# Shaping a minibinder against a Treponema UPF0235 protein

The surface we are looking at is a patch of leucine, isoleucine and alanine on the target's helices, with charged residues around its rim, a strand alongside and a proline-rich loop leading away. It belongs to the UPF0235 protein DIC34_03085 from an unclassified Treponema, and an 87-residue minibinder covers it with its second and third helices. Every structure and binding effect here comes from computation rather than measurement.

The target sequence: MISMNQAGDRVLLEVKVVPSASRTEIVGEKDGKLRVRVAAAPEDGKANLELRTFFAKLLGCSKSAAELVRGEKSRIKTLAFPASAAERLQALIGISDTVPPLIHRIEKA

The starting binder: QNFLKKIKELAKEAEENGYDAVYLFLKQRLEALEEHEKSLSEEEFKILYNKMKNFFKLFFRERREKKRKKKKKKKKKKKKKKKKHKH

Predicted starting complex, target first:
């Protein structure tokens, strides 16, 4: 089950990233983390920028409000969003938990 | 059956409104649902549809408010142009 942690006026989401994918997409959940393929190379912060941009668009917040707070050089990352995005983030997580068949595709890639 | 069609309609609406990230997310869930169509109950489809509808509703509510403000601004601008011609 994916957990969403509140830290002050922010909400935190843990993700596990597979870089250099053909497109950026949420593909499921594993070990309490949202699994995300990212259409950018891991180098020079490109994957981090793509990840932040992707979630900002999904949650309807600015890219600067979607902050990478942990895991800059790790496949396991923590993103922070304004608390005003919490309802949309909760809805996104709820969909991602319901049918996770794409997680097996990620593990084989 | 009807809920899978409704989910397809939600994804199409997201694409038509230019919500590329939302469209891609819904499309992926739709692809997964189609792969498992025979193994899922109608109740499971209903639950997922309601979750997707709620997620889209949050975006649609924000966009609908922006359209209302834009329409009011356009109407107000039209009235100002008419007054300028009078003066």

At the outset, binder F25, M52 and F55 gather around target I95, while binder L58 and F59 lean on target R88. Each variant is made from the best design so far, which we call the parent sequence, and is compared with it.

## 1. F59Y

We begin on helix 3 with F59Y, and predicted binding is essentially unchanged. Tyrosine rests against target R88 just as phenylalanine does, and its hydroxyl finds no hydrogen-bond partner on the target. Elsewhere, binder H36 meets target P100, to no evident benefit. We keep F59.

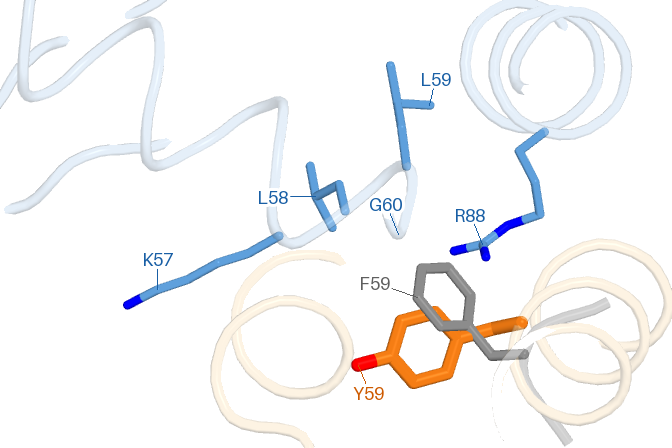
F59Y near target L58, G60 and R88, with the old side chain in gray, the new one in orange and target residues in blue. Dashes in these pictures mark polar contacts in a single prediction; the text goes by what most predictions agree on, which may be fewer bonds.

## 2. Q28S+L40Y+L48I

The variant Q28S+L40Y+L48I scores far above the parent sequence. On helix 2, Q28 lies against target E25, whereas the shorter serine hydrogen-bonds to the backbone of target I26. In the binder's loop, L40 has no lasting partner, but tyrosine reaches target P100. On helix 3, isoleucine at 48 keeps the contact with target T98 and adds V99.

Binder R29 also gains hydrogen bonds to the backbone of target V27 and P100, although binder E31 comes close to the like-charged target E25. Better packing and backbone bonding plausibly explain the gain, but we cannot credit any one change. All three go forward.

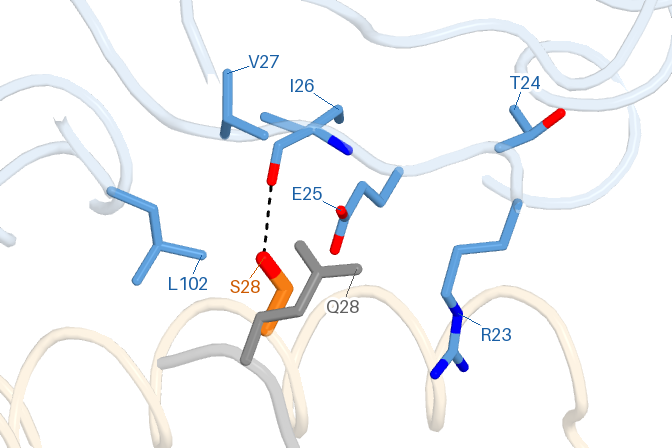
Q28S beside target E25, I26, V27 and L102.

## 3. L58W

With L58W, predicted binding is weaker. The binder's leucine, on helix 3, lies against target E87 and R88, while tryptophan touches only R88. Even charged side chains offer carbon stems to pack against, and the bulky indole seems to fit these less well. The leucine stays.

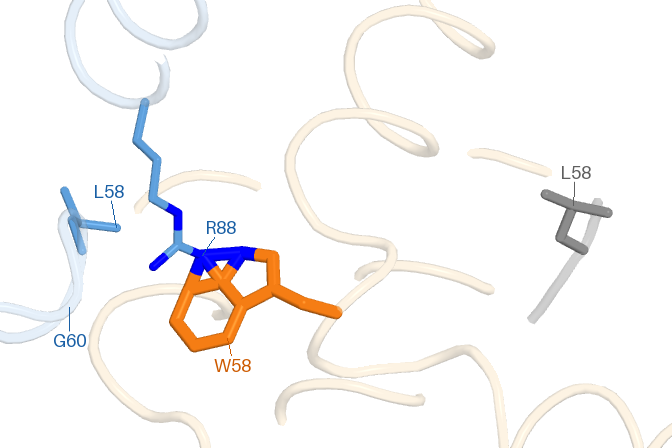
L58W near target L58, G60 and R88, with the old binder laid onto the new pose.

## 4. K66Q

Farther along helix 3, K66Q scores above the parent sequence. The lysine has no stable contact with the target, and glutamine only grazes target G60. Binder E62, meanwhile, settles against target R88. Removing a positive charge may make that arginine easier to approach, though the direct contact explains little. We carry Q66 forward.

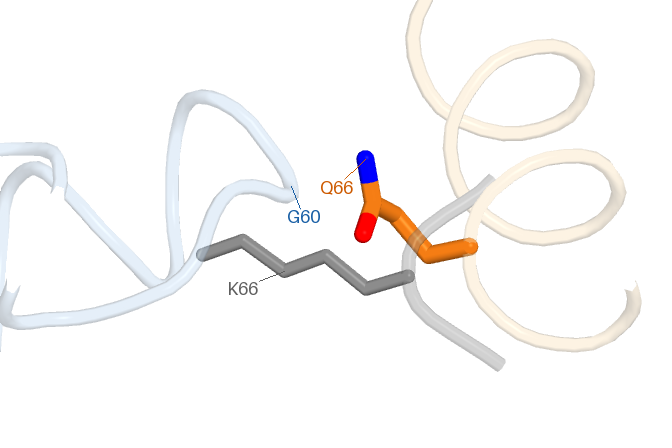
K66Q and target G60, with the old binder superimposed on the new pose.

## 5. E35K

Reversing a charge on helix 2 with E35K makes predicted binding much weaker. The glutamate only brushes target L102 and H104, and lysine keeps neither contact. Binder Y40 picks up target R105, while binder D20 loses its salt bridge to target K57 and binder A21 leaves target F54. Added positive charge may be unwelcome here, but the contacts do not clearly account for so large a drop. E35 remains.

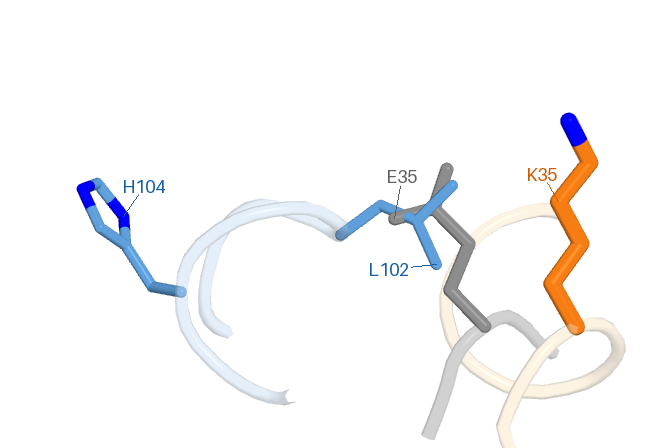
E35K beside target L102 and H104.

## 6. E31A

One turn back on helix 2, E31A scores far below the parent sequence. Glutamate here forms salt bridges with target R23 and R105, despite sitting near target E25. Alanine gives up both and scarcely reaches target L102. One reading is that this position benefits from a long, polar side chain, which a methyl group cannot replace. We keep E31.

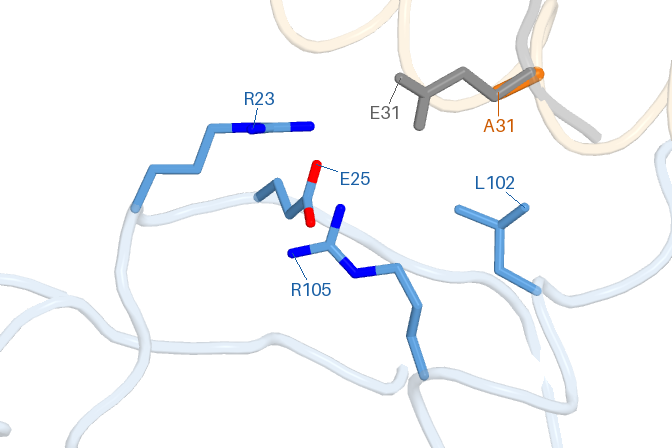
E31A among target R23, E25, L102 and R105.

## 7. F59M

F59M scores level with the parent sequence. In the current pose, the phenylalanine lies on target L58 and G60, and methionine instead touches target L58, L59 and R88. A flexible hydrophobic chain apparently serves as well as a ring, and F59 stays.

Notice that binder D20 and A21 lose their contacts with target K57 and F54 here too, as they do with E35K and E31A. Those losses alone are therefore a poor explanation for a drop.

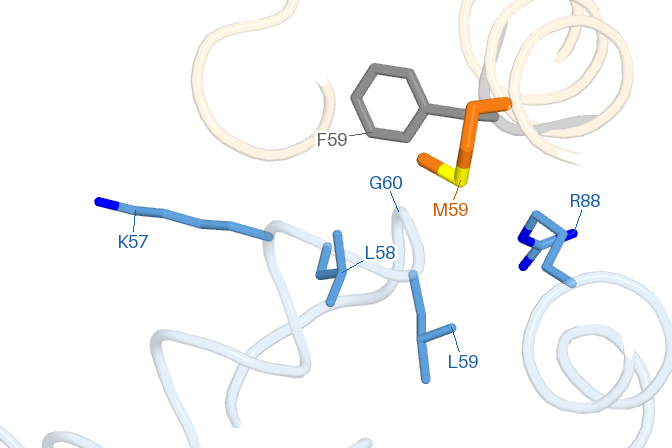
F59M near target L58, L59, G60 and R88.

## 8. A32D

Predicted binding becomes much weaker with A32D on helix 2. Both alanine and aspartate sit against target L102, so the partner is the same and the chemistry differs. A carboxylate beside a leucine probably sheds water with no compensating bond. Binder A21 also loses its hold on target L58, among other losses at that end of the helix. The change is dropped.

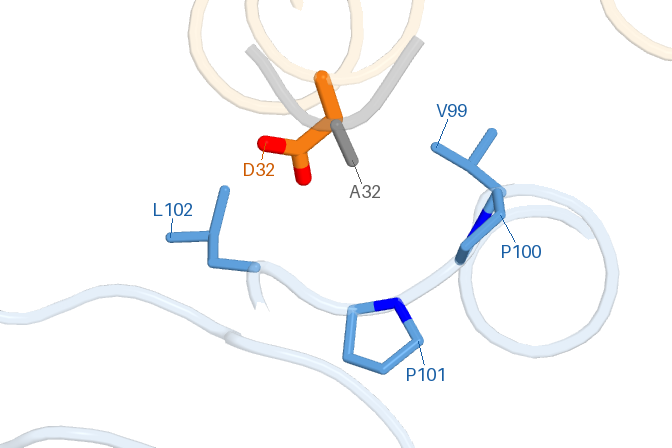
A32D beside target V99, P100, P101 and L102.

## 9. F55V

On helix 3, F55V scores below the parent sequence. Phenylalanine spans target L58, A91, L92 and I95, and valine keeps the last three but falls short of L58. Other contacts shift as well: binder F25 leaves target I26, and binder R29 gains a hydrogen bond to target S96. The smaller side chain probably covers this hydrophobic patch less fully, and we retain F55.

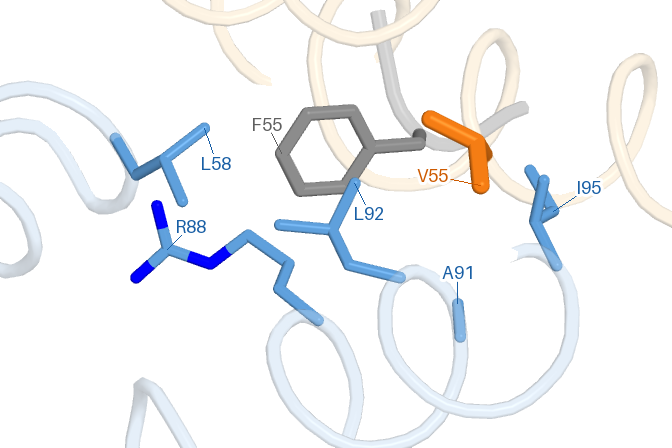
F55V facing target L58, A91, L92 and I95.

## 10. A32Y

We return to position 32 with A32Y, and predicted binding is stronger. Where alanine meets only target L102, tyrosine lies along P100, P101 and L102. Aromatic rings pack well against proline rings, which may be why this loop accepts tyrosine so much more readily than aspartate.

Binder S28 now touches target P101 and forms a backbone-to-backbone hydrogen bond with target L102, while binder R29 bonds to the backbone of target V99. The gain comes despite losing the salt bridge from binder D20 to target K57. This variant becomes the parent sequence.

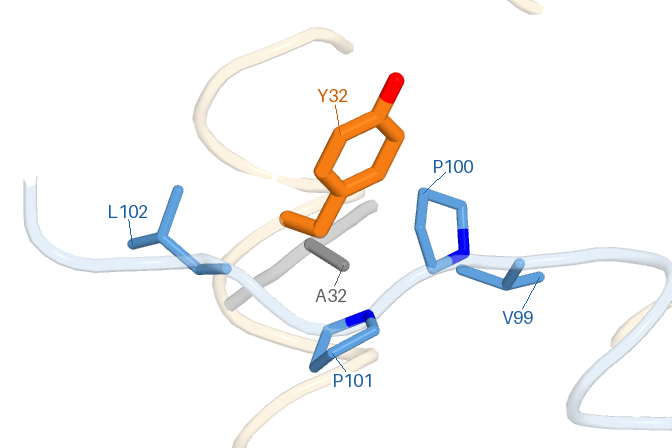
A32Y beside target P100, P101 and L102, with the old binder laid onto the new pose.

## 11. E44R

E44R, on helix 3, leaves predicted binding about where it is. Glutamate makes no regular contact with the target, and arginine merely skims target T98. The position seems too peripheral for its charge to matter much, so E44 stays.

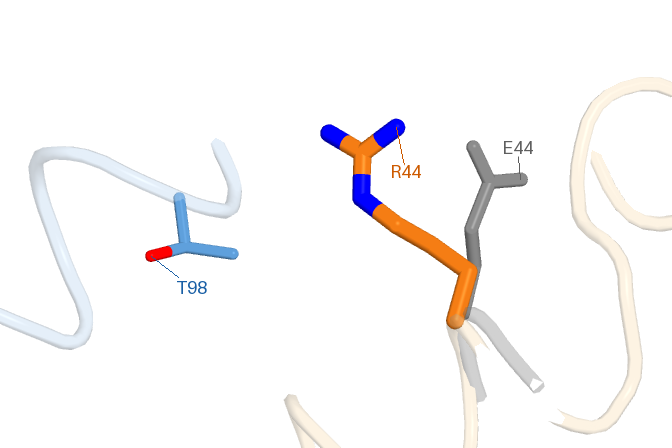
E44R near target T98.

## 12. G18L+A21V+K77G

Together, G18L+A21V+K77G score far below the parent sequence. On helix 2, A21 touches target K57, and valine adds target F54 and L58. Neither loop position 18 nor helix 3 position 77 engages the target steadily, before or after. Binder F59 loses its contact with target L59.

These contacts hardly explain the result. Removing a loop glycine, or putting valine or glycine into a helix, could strain the binder, but we cannot separate the effects. None of the changes is kept.

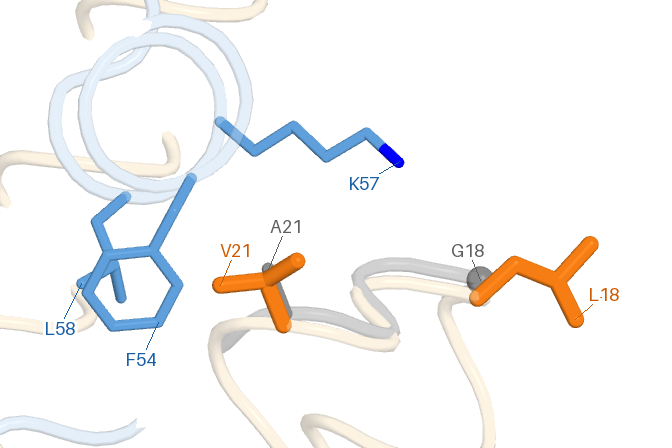
A21V and G18L with target F54, K57 and L58.

## 13. R29T

With R29T on helix 2, predicted binding is much weaker. The arginine forms a salt bridge with target E25, hydrogen-bonds to the backbone of target I26 and V99, and lies against V99 and P101. Threonine retains only the packing on V99, and binder S28 loses its backbone bond to target L102. Arginine's reach and multiple donors appear to tie the target's strand and loop to the binder. We keep R29.

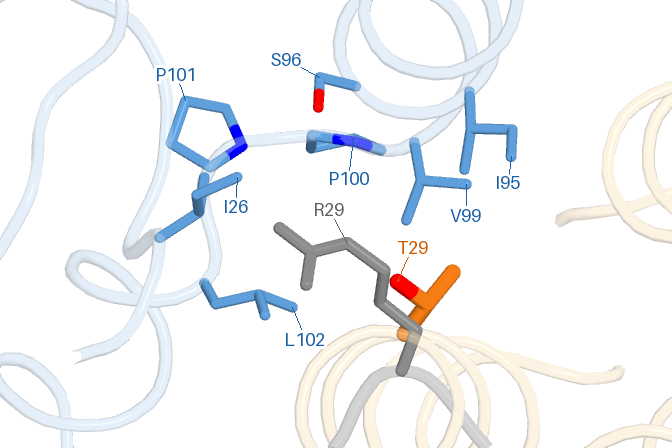
R29T among target I26, V99, P101 and L102.

## 14. E31K

E31K scores about the same as the parent sequence. In this pose the glutamate rests on target L102, without its earlier salt bridges, and lysine does likewise. Set beside E31A, this suggests that length matters more than the sign of the charge, although the two variants have different parent sequences. E31 remains.

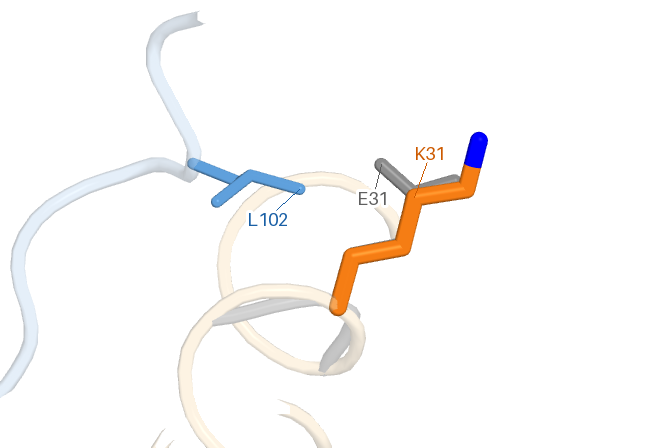
E31K beside target L102.

## 15. Y32N

Y32N scores far below the parent sequence. Asparagine touches target V99 and hydrogen-bonds to the backbone of target P100, but gives up the ring's broad contact with P100, P101 and L102. The new bond apparently cannot repay that loss. As with aspartate, a small polar group seems ill suited to this nonpolar stretch, and Y32 stays.

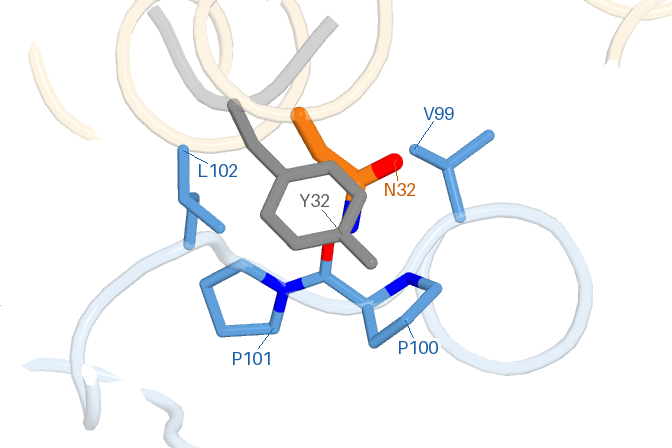
Y32N against target V99, P100, P101 and L102.

## 16. F55M

For F55M, predicted binding is much weaker. Methionine meets the same target residues as phenylalanine, A91, L92 and I95, while binder F59 slips off target G60 and binder K51 gains a hydrogen bond to target T98. The contacts alone do not explain the size of the drop. Taken with F55V, it suggests that the broad, rigid ring matters beyond simple hydrophobicity. We keep F55.

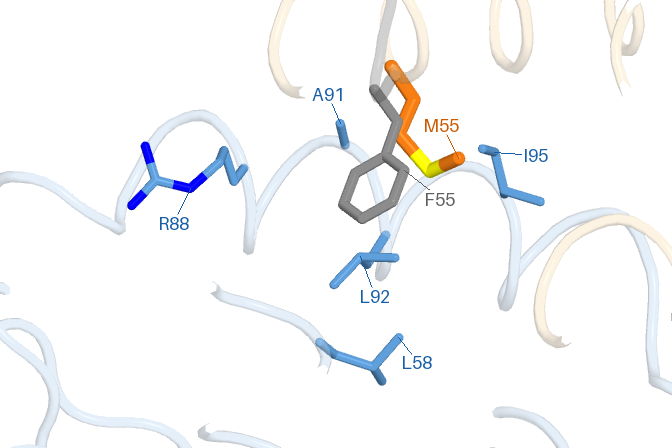
F55M facing target A91, L92 and I95.

## 17. K51I

K51I, on helix 3, scores below the parent sequence. Lysine lies along target T98, whereas isoleucine contacts target I95. Binder F25, M52 and F55 already cover that residue, so the exchange may add little while giving up a useful contact at the edge. K51 stays.

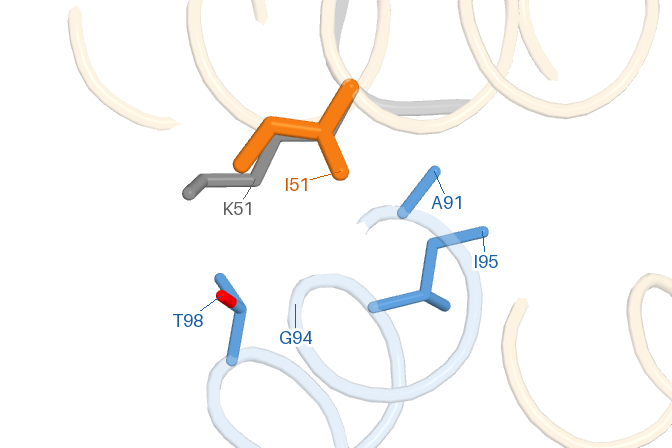
K51I near target G94, I95 and T98.

## What this target wants from a binder

The best design is the parent sequence established by variant 10. It carries Q28S+A32Y+L40Y+L48I+K66Q, scores far above the starting binder and has a confidently predicted interface.

Its sequence: QNFLKKIKELAKEAEENGYDAVYLFLKSRLEYLEEHEKSYSEEEFKIIYNKMKNFFKLFFRERREQKRKKKKKKKKKKKKKKKKHKH

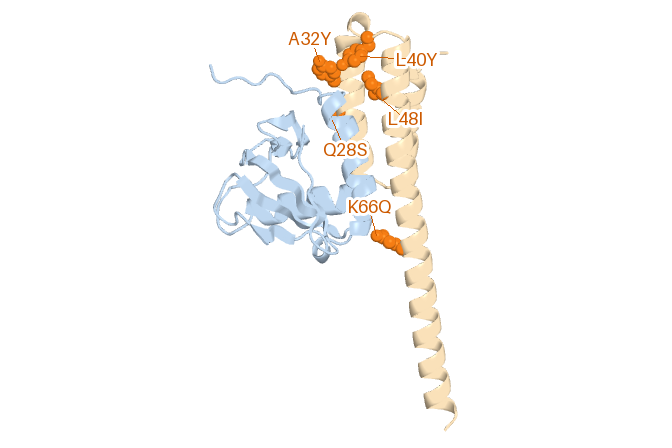
The whole final complex, with the target in pale blue, the binder in pale orange and side chains that differ from the start as orange spheres.

The predictions favor a hydrophobic center, with binder F25, M52 and F55 around target I95. Phenylalanine at 55 outperforms both valine and methionine. Nearby, binder position 58 prefers leucine to tryptophan, while 59 tolerates tyrosine or methionine.

They also favor a close fit to the target's proline-rich loop. That means arginine at binder position 29, bridging to target E25 and bonding to the target backbone, and an aromatic ring at 32, lying along target P100 to L102. Binder S28 and I48 touch this loop too, though their benefit is seen only together with Y40. Around the rim, the models prefer a long side chain at binder position 31, glutamate at 35, lysine at 51 and glutamine at 66.

What the predictions discourage is shortening binder residues 29 or 31, placing a small polar or acidic group at 32, reversing the charge at 35 or removing the ring at 55. Extra contacts alone do not ensure stronger predicted binding, and the shape and chemistry of the side chain making them appear to matter more.